The target is cytochrome c oxidase assembly factor 6 from Debaryomycetaceae.

Target sequence: MGLFSGLTEVTVAPDKAQRVKCWDKRDRFFQCLDEHYIDNSLDKKELAKVNDKCGEIKKEFEEDCAASWVKYFQEKRFNDLVRQRYIAKLESEGAQPLPFKIEGVKK

Starting nanobody, numbered sequentially along its chain: QVKLEESGGGLVQAGGSLRLSCAASGSTSTLDSMGWFRQAPGKEREFVADIDLKDGIPYYADSVKGRFTIYRDNYKNTVYLQMNSLKPEDTAVYYCNAMSESEYEEYWGQGTQVTVSS

Predicted structure:
């Protein structure tokens, strides 16, 4: 470990081509989850459906991304969905739309 | 293109507090989020918190929710992590992270050590 550089000099910056592949597979996996109405892909109750409906693209996502990112992206997707539903619920009860964009919702 | 400069780590007793800072400089206009990950010895790097730079909405890992608060200063492209009620299991190197979806870029700070003694 370098005393002065941490990750910035000793670790070769991740290949951008590999990052593009990882994020493309992330998006395709998430599209599959959306199409099959799977909210929390890390929930044990959903695991069988995730593997049955989206297992091939999930495997590609896991192969092209580092494990910590695989976990992070799935957690963030679920948190984004919860937020979007809360906002949609408020709007259906007469609340005014929020002044900001809500990331990650496709329906 | 983007540099992340962290500060605020240190040694603190359990129950104590620390505030981490991360300043982003360079071509920051395409950043979508900034946040924090941490890595304890022998464990994988794990998500702690991030904040969406467009709408300011924070997200937290379950293990820190209610104890940590992430917030930003838009003028300085600086993100802060207020860590309260610290526990020994919070001991780790904390890394600032920033991401740009449009650029396919991820950026990391050098890491700052947080050590919580019992």
């Amino acid at each position: 470990m370098g005393l002065f550089s941490g990750l910035t000099e000793v670790t070769v910056a991740p290949d951008k081509a590999q990052r593009v592949k990882c994020w493309d597979k992330r998006d395709r996996f998430f599209q599959c989850l959306d199409e099959h109405y799977i909210d929390n892909s890390l929930d044990k109750k959903e695991l069988a459906k995730v593997n049955d409906k989206c297992g091939e693209i999930k495997k590609e996502f896991e192969e092209d991304c580092a494990a910590s990112w695989v976990k992070y992206f799935q957690e963030k997707r679920f948190n984004d969905l919860v937020r979007q539903r809360y906002i949609a619920k408020l709007e259906s009860e007469g609340a005014q739309p929020l002044p900001f964009k809500i990331e990650g919702v496709k329906k | 293109q983007v540099k992340l400069e962290e500060s605020g780590g240190g040694l603190v007793q359990a129950g104590g507090s620390l505030r981490l800072s991360c300043a982003a400089s360079g071509s920051t206009s395409t950043l979508d989020s900034m946040g924090w990950f941490r890595q304890a010895p022998g464990k994988e790097r794990e998500f702690v918190a991030d904040i969406d730079l467009k709408d300011g909405i924070p997200y937290y890992a379950d293990s820190v929710k209610g104890r940590f608060t992430i917030y930003r200063d838009n003028y300085k492209n600086t993100v802060y992590l207020q860590m309260n009620s610290l526990k020994p299991e919070d001991t780790a190197v904390y890394y600032c992270n920033a991401m740009s979806e449009s650029e396919y870029e991820e950026y990391w700070g050098q890491g700052t050590q947080v050590t919580v003694s019992s």

Every structure and effect described here is a computed prediction, not a measurement.

## Design 1: position 104

The first swap is Tyr104 to Arg, in the binder's CDR3 loop. The tyrosine lies against Val20 and Trp23 on a target helix, while its backbone hydrogen-bonds to target Arg19.

Predicted stability is essentially unchanged, so the starting nanobody remains the parent sequence. In a shifted pose, the arginine keeps the backbone bond and the Trp23 contact, hydrogen-bonds to Trp23's backbone, and forms salt bridges with target Asp24 and Asp27. These gains may be offset by losing Val20 and approaching the target's positive Arg26.

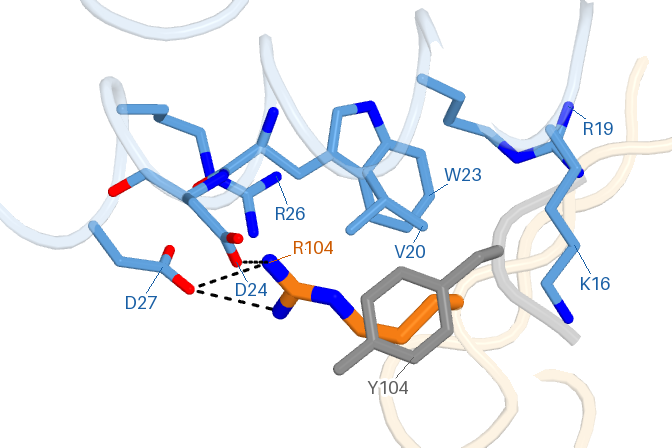
Tyr104 to Arg, with the old side chain in gray, the new one in orange, and target residues including Val20, Trp23, Asp24, Arg26 and Asp27 in blue. Only one of the repeated predictions is pictured each time, with dashes for its possible hydrogen bonds; the discussion ignores those that don't recur across predictions.

## Design 2: positions 99 and 106

Two CDR3 swaps come together, Met99 to Ile and Glu106 to Asp. The methionine touches the target's aromatic Trp23, Trp69 and Phe73; the glutamate rests against target Arg19 and forms a salt bridge with it.

The pair is predicted to stabilize the complex, and both swaps enter the parent sequence. As the pose moves, Ile99 trades Phe73 for target Tyr72, Asp106 keeps its salt bridge and adds contact with Trp69, and binder Asp50 settles against Tyr72. Shorter side chains may allow a snugger fit, though neither swap can be credited alone.

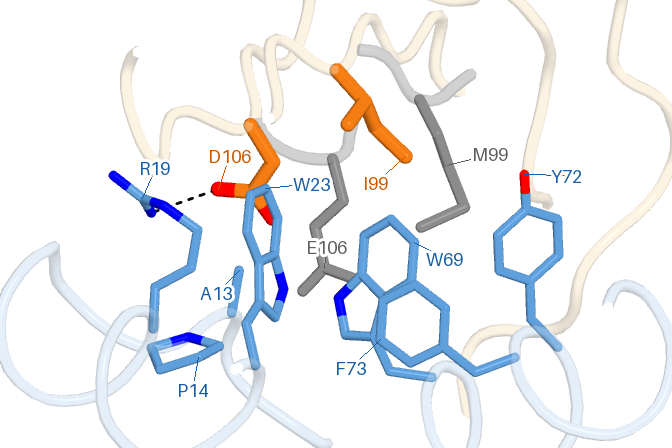
Met99 to Ile and Glu106 to Asp, with target Arg19, Trp23, Trp69, Tyr72 and Phe73.

## Design 3: position 104

Tyr104 to Arg is now made in the updated parent, where the tyrosine still touches target Val20 and Trp23.

Here the swap is predicted to destabilize the complex and is dropped. Arg104 again sits near target Arg26, but forms a salt bridge only with Asp27. The pose shifts, binder Glu103 loses its backbone bond to target Lys16, and binder Glu101 leaves Trp23. There is apparently less compensation than before: a swap's effect depends on the surrounding sequence.

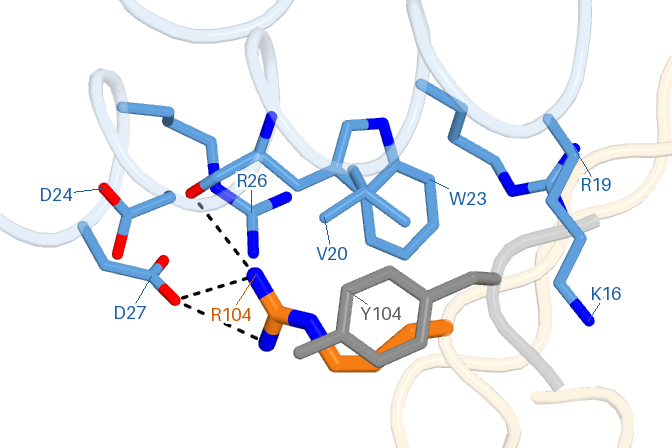
Tyr104 to Arg, with target Lys16, Val20, Trp23, Arg26 and Asp27.

## Design 4: positions 57 and 101

This design combines Ile57 to Gln in CDR2 with Glu101 to Tyr in CDR3. The isoleucine leans on target Arg83, and the glutamate touches target Trp23 while pairing with Arg26.

The modelled complex is destabilized, so the parent stands. Gln57 keeps its contact and adds a hydrogen bond to Arg83, whereas Tyr101 retains Trp23 but cannot form the salt bridge. That lost charge pair is a plausible cause, although the swaps are not separated.

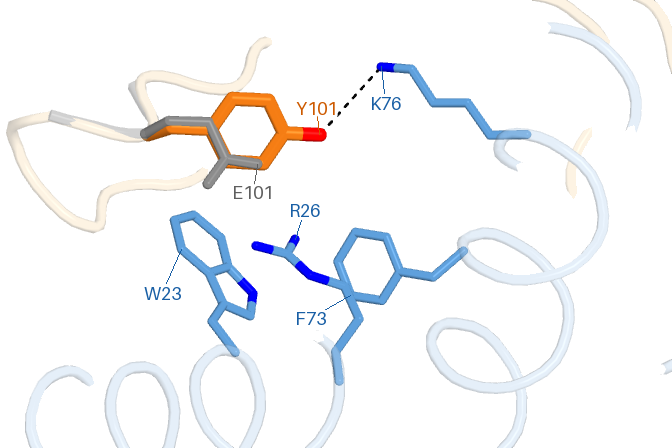
Glu101 to Tyr, with target Trp23, Arg26, Phe73 and Lys76.

## Design 5: position 104

Tyr104 to Ser replaces the binder ring that covers target Val20 and Trp23 with a small polar side chain.

Destabilization is predicted, and the tyrosine stays. The pose changes, and serine holds only the backbone bond to target Arg19. It is probably too short to cover the two nonpolar side chains.

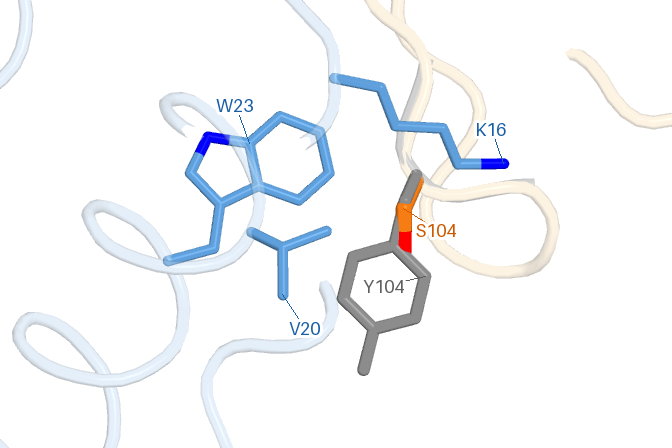
Tyr104 to Ser, with the old binder laid onto the new pose beside target Lys16, Val20 and Trp23.

## Design 6: position 104

Tyr104 to Gln offers the same target surface, Val20 and Trp23, a longer polar side chain in place of the ring.

This is also predicted to destabilize the complex and is not kept. In the altered pose, glutamine likewise makes just the backbone bond to target Arg19. Length alone seems insufficient, perhaps because an amide is a poor partner for this greasy patch.

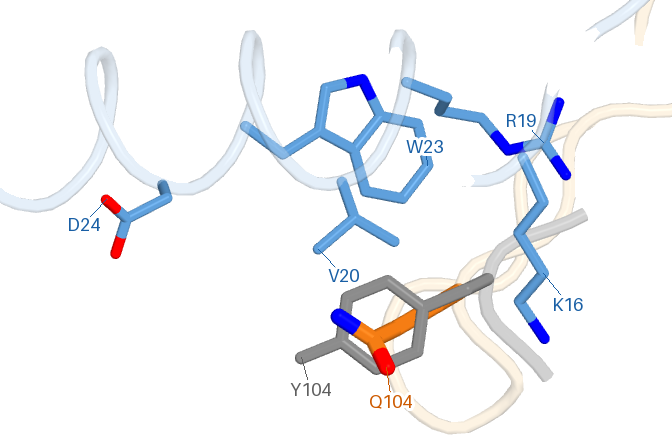
Tyr104 to Gln, with target Arg19, Val20 and Trp23.

## Design 7: positions 99 and 104

The binder receives Ile99 to Asn and Tyr104 to Trp. The isoleucine nestles among target Trp23, Trp69 and Tyr72, and the tyrosine contacts Val20 and Trp23.

Together they are predicted to destabilize the complex severely, and both are discarded. No reliable pose emerges, so new contacts cannot be assigned. Asparagine may be too polar for the aromatic cluster, or tryptophan too bulky for its site.

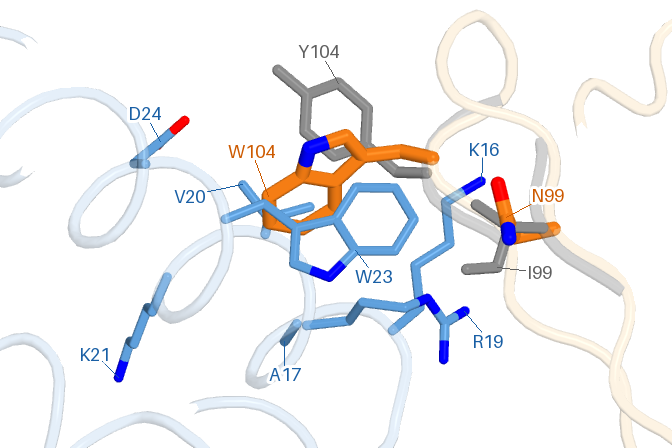
Tyr104 to Trp and Ile99 to Asn, laid onto the parent's pose near target Arg19, Val20 and Trp23.

## Design 8: position 106

Asp106 to Arg reverses a CDR3 charge. The aspartate touches target Trp69 and forms a salt bridge with target Arg19.

The prediction is a large destabilization, leaving the parent as it is. The binder's placement becomes uncertain, but a likely explanation is that a long, positive side chain now faces Arg19, turning attraction into repulsion.

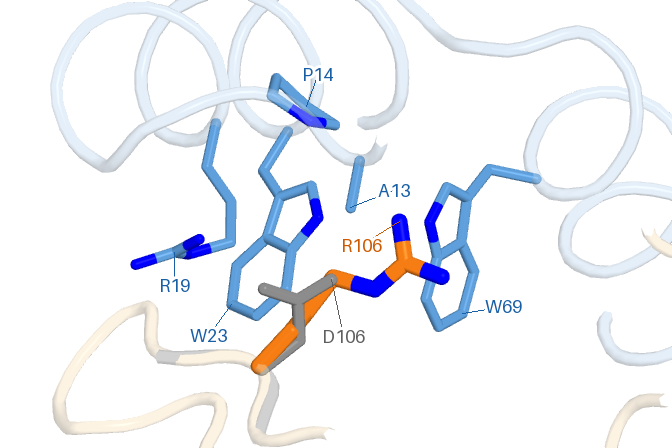
Asp106 to Arg, laid onto the parent's pose near target Arg19, Trp23 and Trp69.

## Design 9: position 57

Ile57 to Glu changes the CDR2 residue that makes a nonpolar contact with target Arg83.

This swap is predicted to stabilize the complex and joins the parent sequence. With a shift in pose, the glutamate still lies along Arg83 and adds a salt bridge. Arginine has a hydrocarbon stem and a charged tip, and glutamate can plausibly serve both.

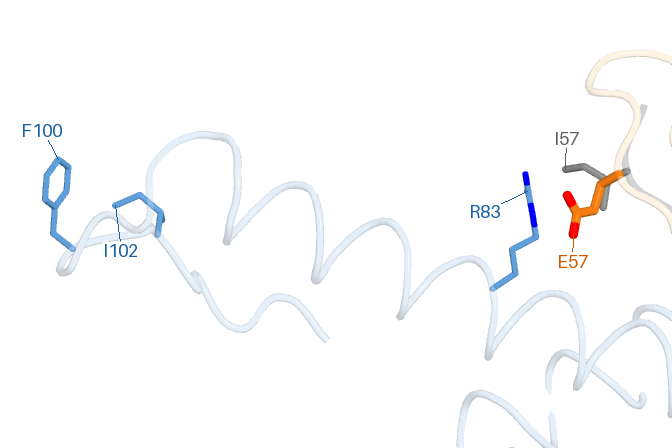
Ile57 to Glu, with target Arg83, Phe100 and Ile102.

## Design 10: positions 50 and 57

Asp50 to Leu and Glu57 to Ala replace two CDR2 acids. Asp50 touches and hydrogen-bonds to target Tyr72 and pairs with target Lys76, while Glu57 pairs with Arg83.

The complex is sharply destabilized in the prediction, and neither swap survives. There is no trustworthy pose to inspect. Removing the partners of two positive target residues probably matters, but each swap's share is unknown.

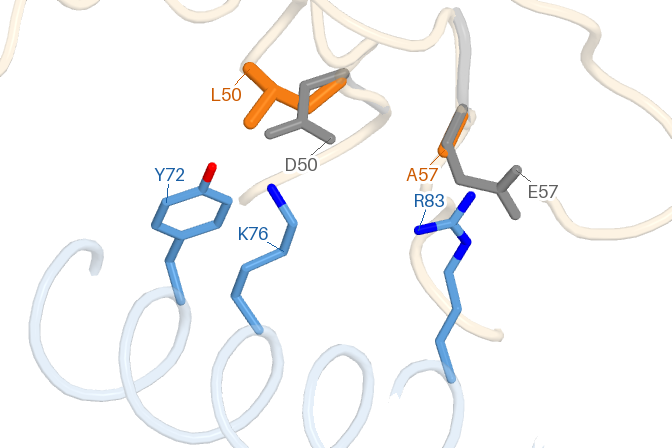
Asp50 to Leu and Glu57 to Ala, laid onto the parent's pose near target Tyr72, Lys76 and Arg83.

## Design 11: position 106

Asp106 to Gln puts a neutral amide where the binder's acid meets target Arg19 and Trp69.

It is predicted to destabilize the complex strongly, so the aspartate remains. Glutamine touches both residues but makes no salt bridge, and binder Tyr59 loses contact with target Lys76. Filling the space seems to be no substitute for the negative charge.

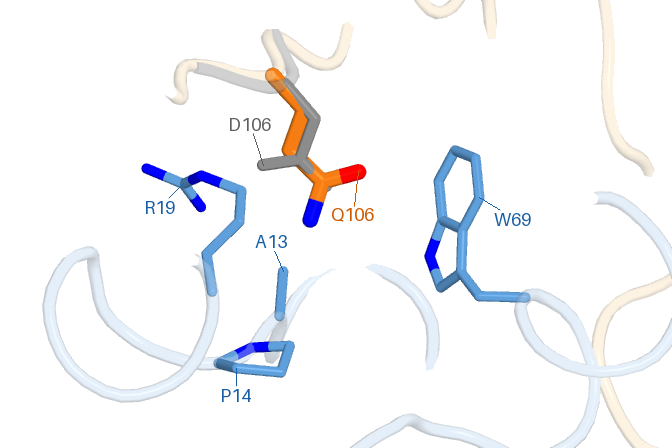
Asp106 to Gln, with the old binder laid onto the new pose beside target Arg19 and Trp69.

## Design 12: positions 105 and 106

Glu105 to Asp and Asp106 to Glu exchange neighboring CDR3 acids. Glu105 forms salt bridges with target Lys16 and Arg19; Asp106 pairs with Arg19 and touches target Trp69.

The exchange is predicted to destabilize the complex and is set aside. The pose moves, yet both positions keep all their partners, so the contacts do not explain the result. Side-chain length may matter as well as charge.

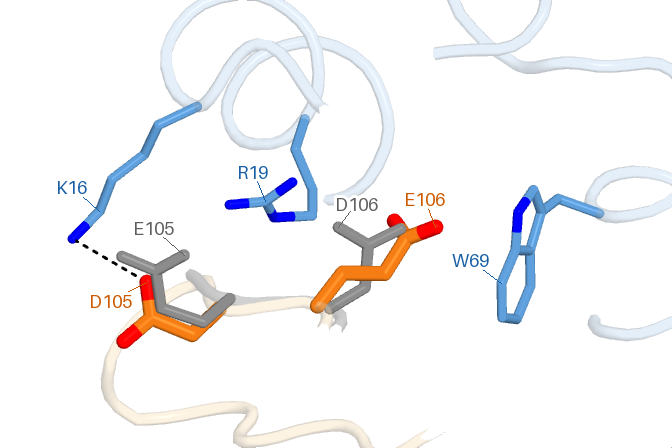
Glu105 to Asp and Asp106 to Glu, with the old binder laid onto the new pose beside target Lys16, Arg19 and Trp69.

## Design 13: position 33

Ser33 to Thr adds a methyl group in CDR1, where the serine has no consistent contact with the target.

A more stable complex is predicted, and Thr33 becomes part of the parent. The pose adjusts, with threonine only grazing target Tyr72 and Lys76. So faint a contact explains little, and the benefit may be indirect.

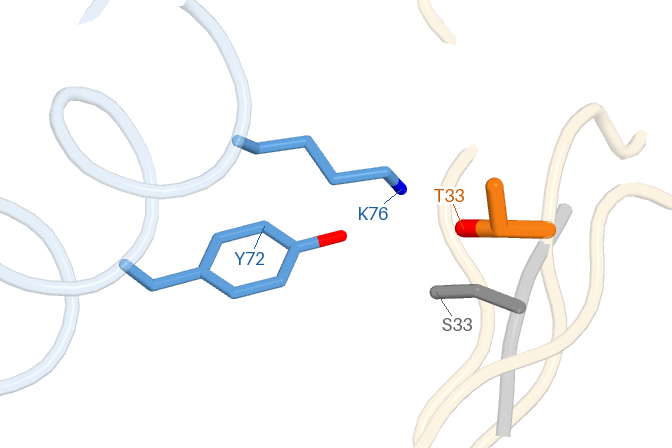
Ser33 to Thr, with target Tyr72 and Lys76.

## Design 14: position 106

Asp106 to Gln returns in the Thr33 parent. Here the binder's aspartate hydrogen-bonds to target Trp69 as well as pairing with target Arg19.

The swap is again predicted to destabilize the complex, though less drastically, and is rejected. Glutamine rests against both residues but makes neither the salt bridge nor the hydrogen bond, which probably accounts for the loss.

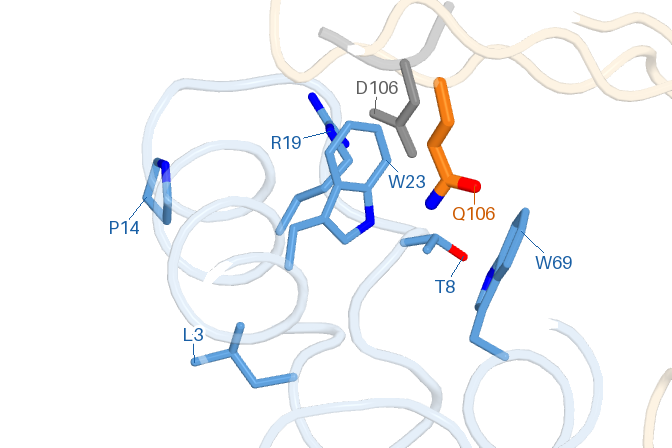
Asp106 to Gln, with target Pro14, Arg19, Trp23 and Trp69.

## Design 15: positions 55 and 106

Asp55 to Leu in CDR2 accompanies Asp106 to Tyr in CDR3. Asp55 forms a salt bridge with target Arg83, and Asp106 bonds to target Arg19 and Trp69.

Heavy destabilization is predicted, and the parent is retained. Leu55 finds no lasting partner, while Tyr106 touches target Arg19, Trp23 and Trp69 without the aspartate's bonds. The added surface apparently cannot repay two lost salt bridges, though the cost cannot be divided between the swaps.

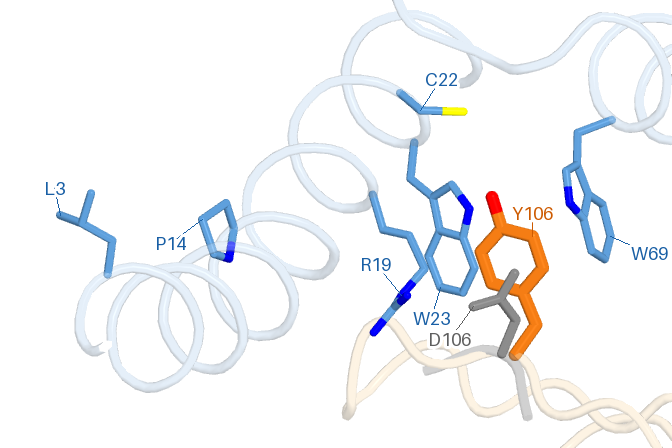
Asp106 to Tyr, with target Arg19, Trp23 and Trp69.

## Design 16: positions 99 and 101

The CDR3 swaps are Ile99 to Val and Glu101 to Lys. In this parent, the isoleucine contacts target Trp23 and Trp69, and the glutamate touches Trp23 and pairs with target Arg26.

The combination is predicted to destabilize the complex greatly and goes no further. The binder cannot be placed with confidence. Lysine may repel Arg26, and the smaller valine may leave a gap beside the tryptophans; either could contribute.

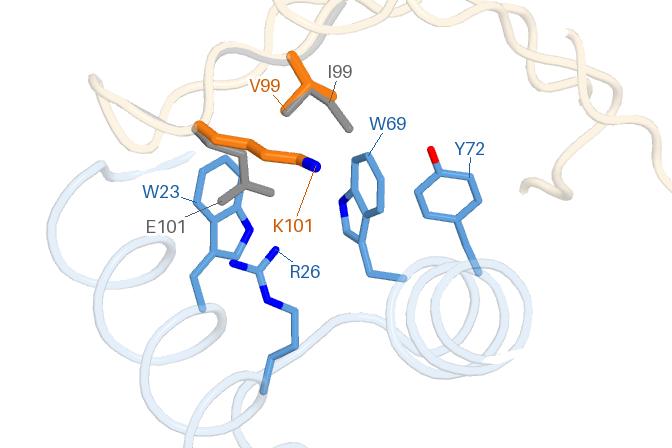
Ile99 to Val and Glu101 to Lys, laid onto the parent's pose near target Trp23, Arg26 and Trp69.

## Design 17: position 104

Tyr104 to Met replaces the binder ring on target Val20 and Trp23 with a flexible, nonpolar chain.

The swap is predicted to be roughly neutral, and the parent keeps its tyrosine. Despite a changed pose, methionine preserves both contacts and the backbone bond to target Arg19. Compared with serine and glutamine, this suggests that nonpolar coverage matters more than an aromatic ring.

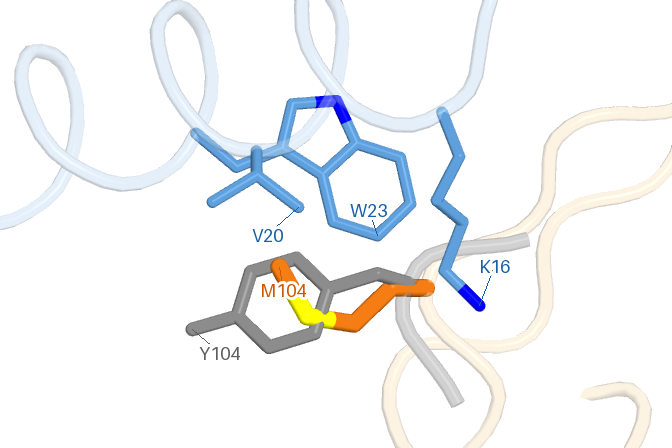
Tyr104 to Met, with target Lys16, Val20 and Trp23.

## What the target wants

The best sequence overall is design 13, carrying Ser33 to Thr, Ile57 to Glu, Met99 to Ile and Glu106 to Asp. Its modelled interface is confident, and its complex is predicted to be much more stable than the starting one.

Final nanobody: QVKLEESGGGLVQAGGSLRLSCAASGSTSTLDTMGWFRQAPGKEREFVADIDLKDGEPYYADSVKGRFTIYRDNYKNTVYLQMNSLKPEDTAVYYCNAISESEYEDYWGQGTQVTVSS

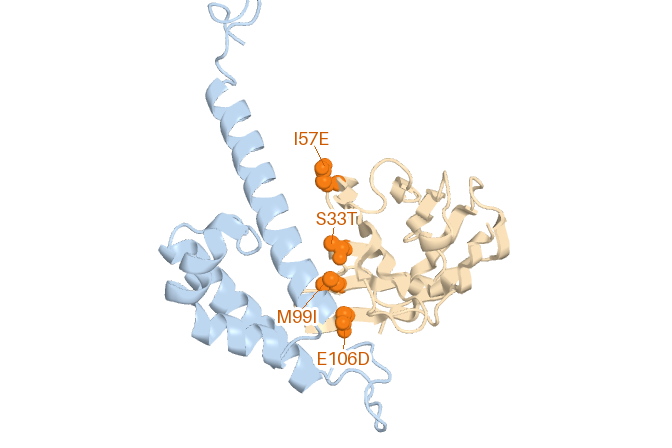
The whole final complex, with the target in pale blue, the binder in pale orange, and side chains that differ from the start as orange spheres.

The predictions favor acids facing the target's positive helical residues. The clearest case is binder Asp106, which engages target Arg19 and Trp69. Binder Glu105 pairs with target Lys16 and Arg19, Glu101 with Arg26, Asp50 with Lys76, and Asp55 with Arg83, although these acids were changed only alongside other residues. Binder Glu57 is favored over isoleucine beside Arg83, even though its salt bridge does not persist in the final model.

The target's nonpolar patches appear to want nonpolar partners: binder Ile99 against Trp23 and Trp69, and Tyr or Met at 104 over Val20 and Trp23. The binder's framework residues Phe37, Phe47 and Trp108, never varied, cover target Trp69 and Tyr72 between them. Threonine is preferred to serine at binder position 33, for unclear reasons.

The predictions argue against neutral or positive residues at binder position 106, serine or glutamine at 104, exchanging the acids at 105 and 106, and stripping several acids at once. Arginine at 104 is neutral at best.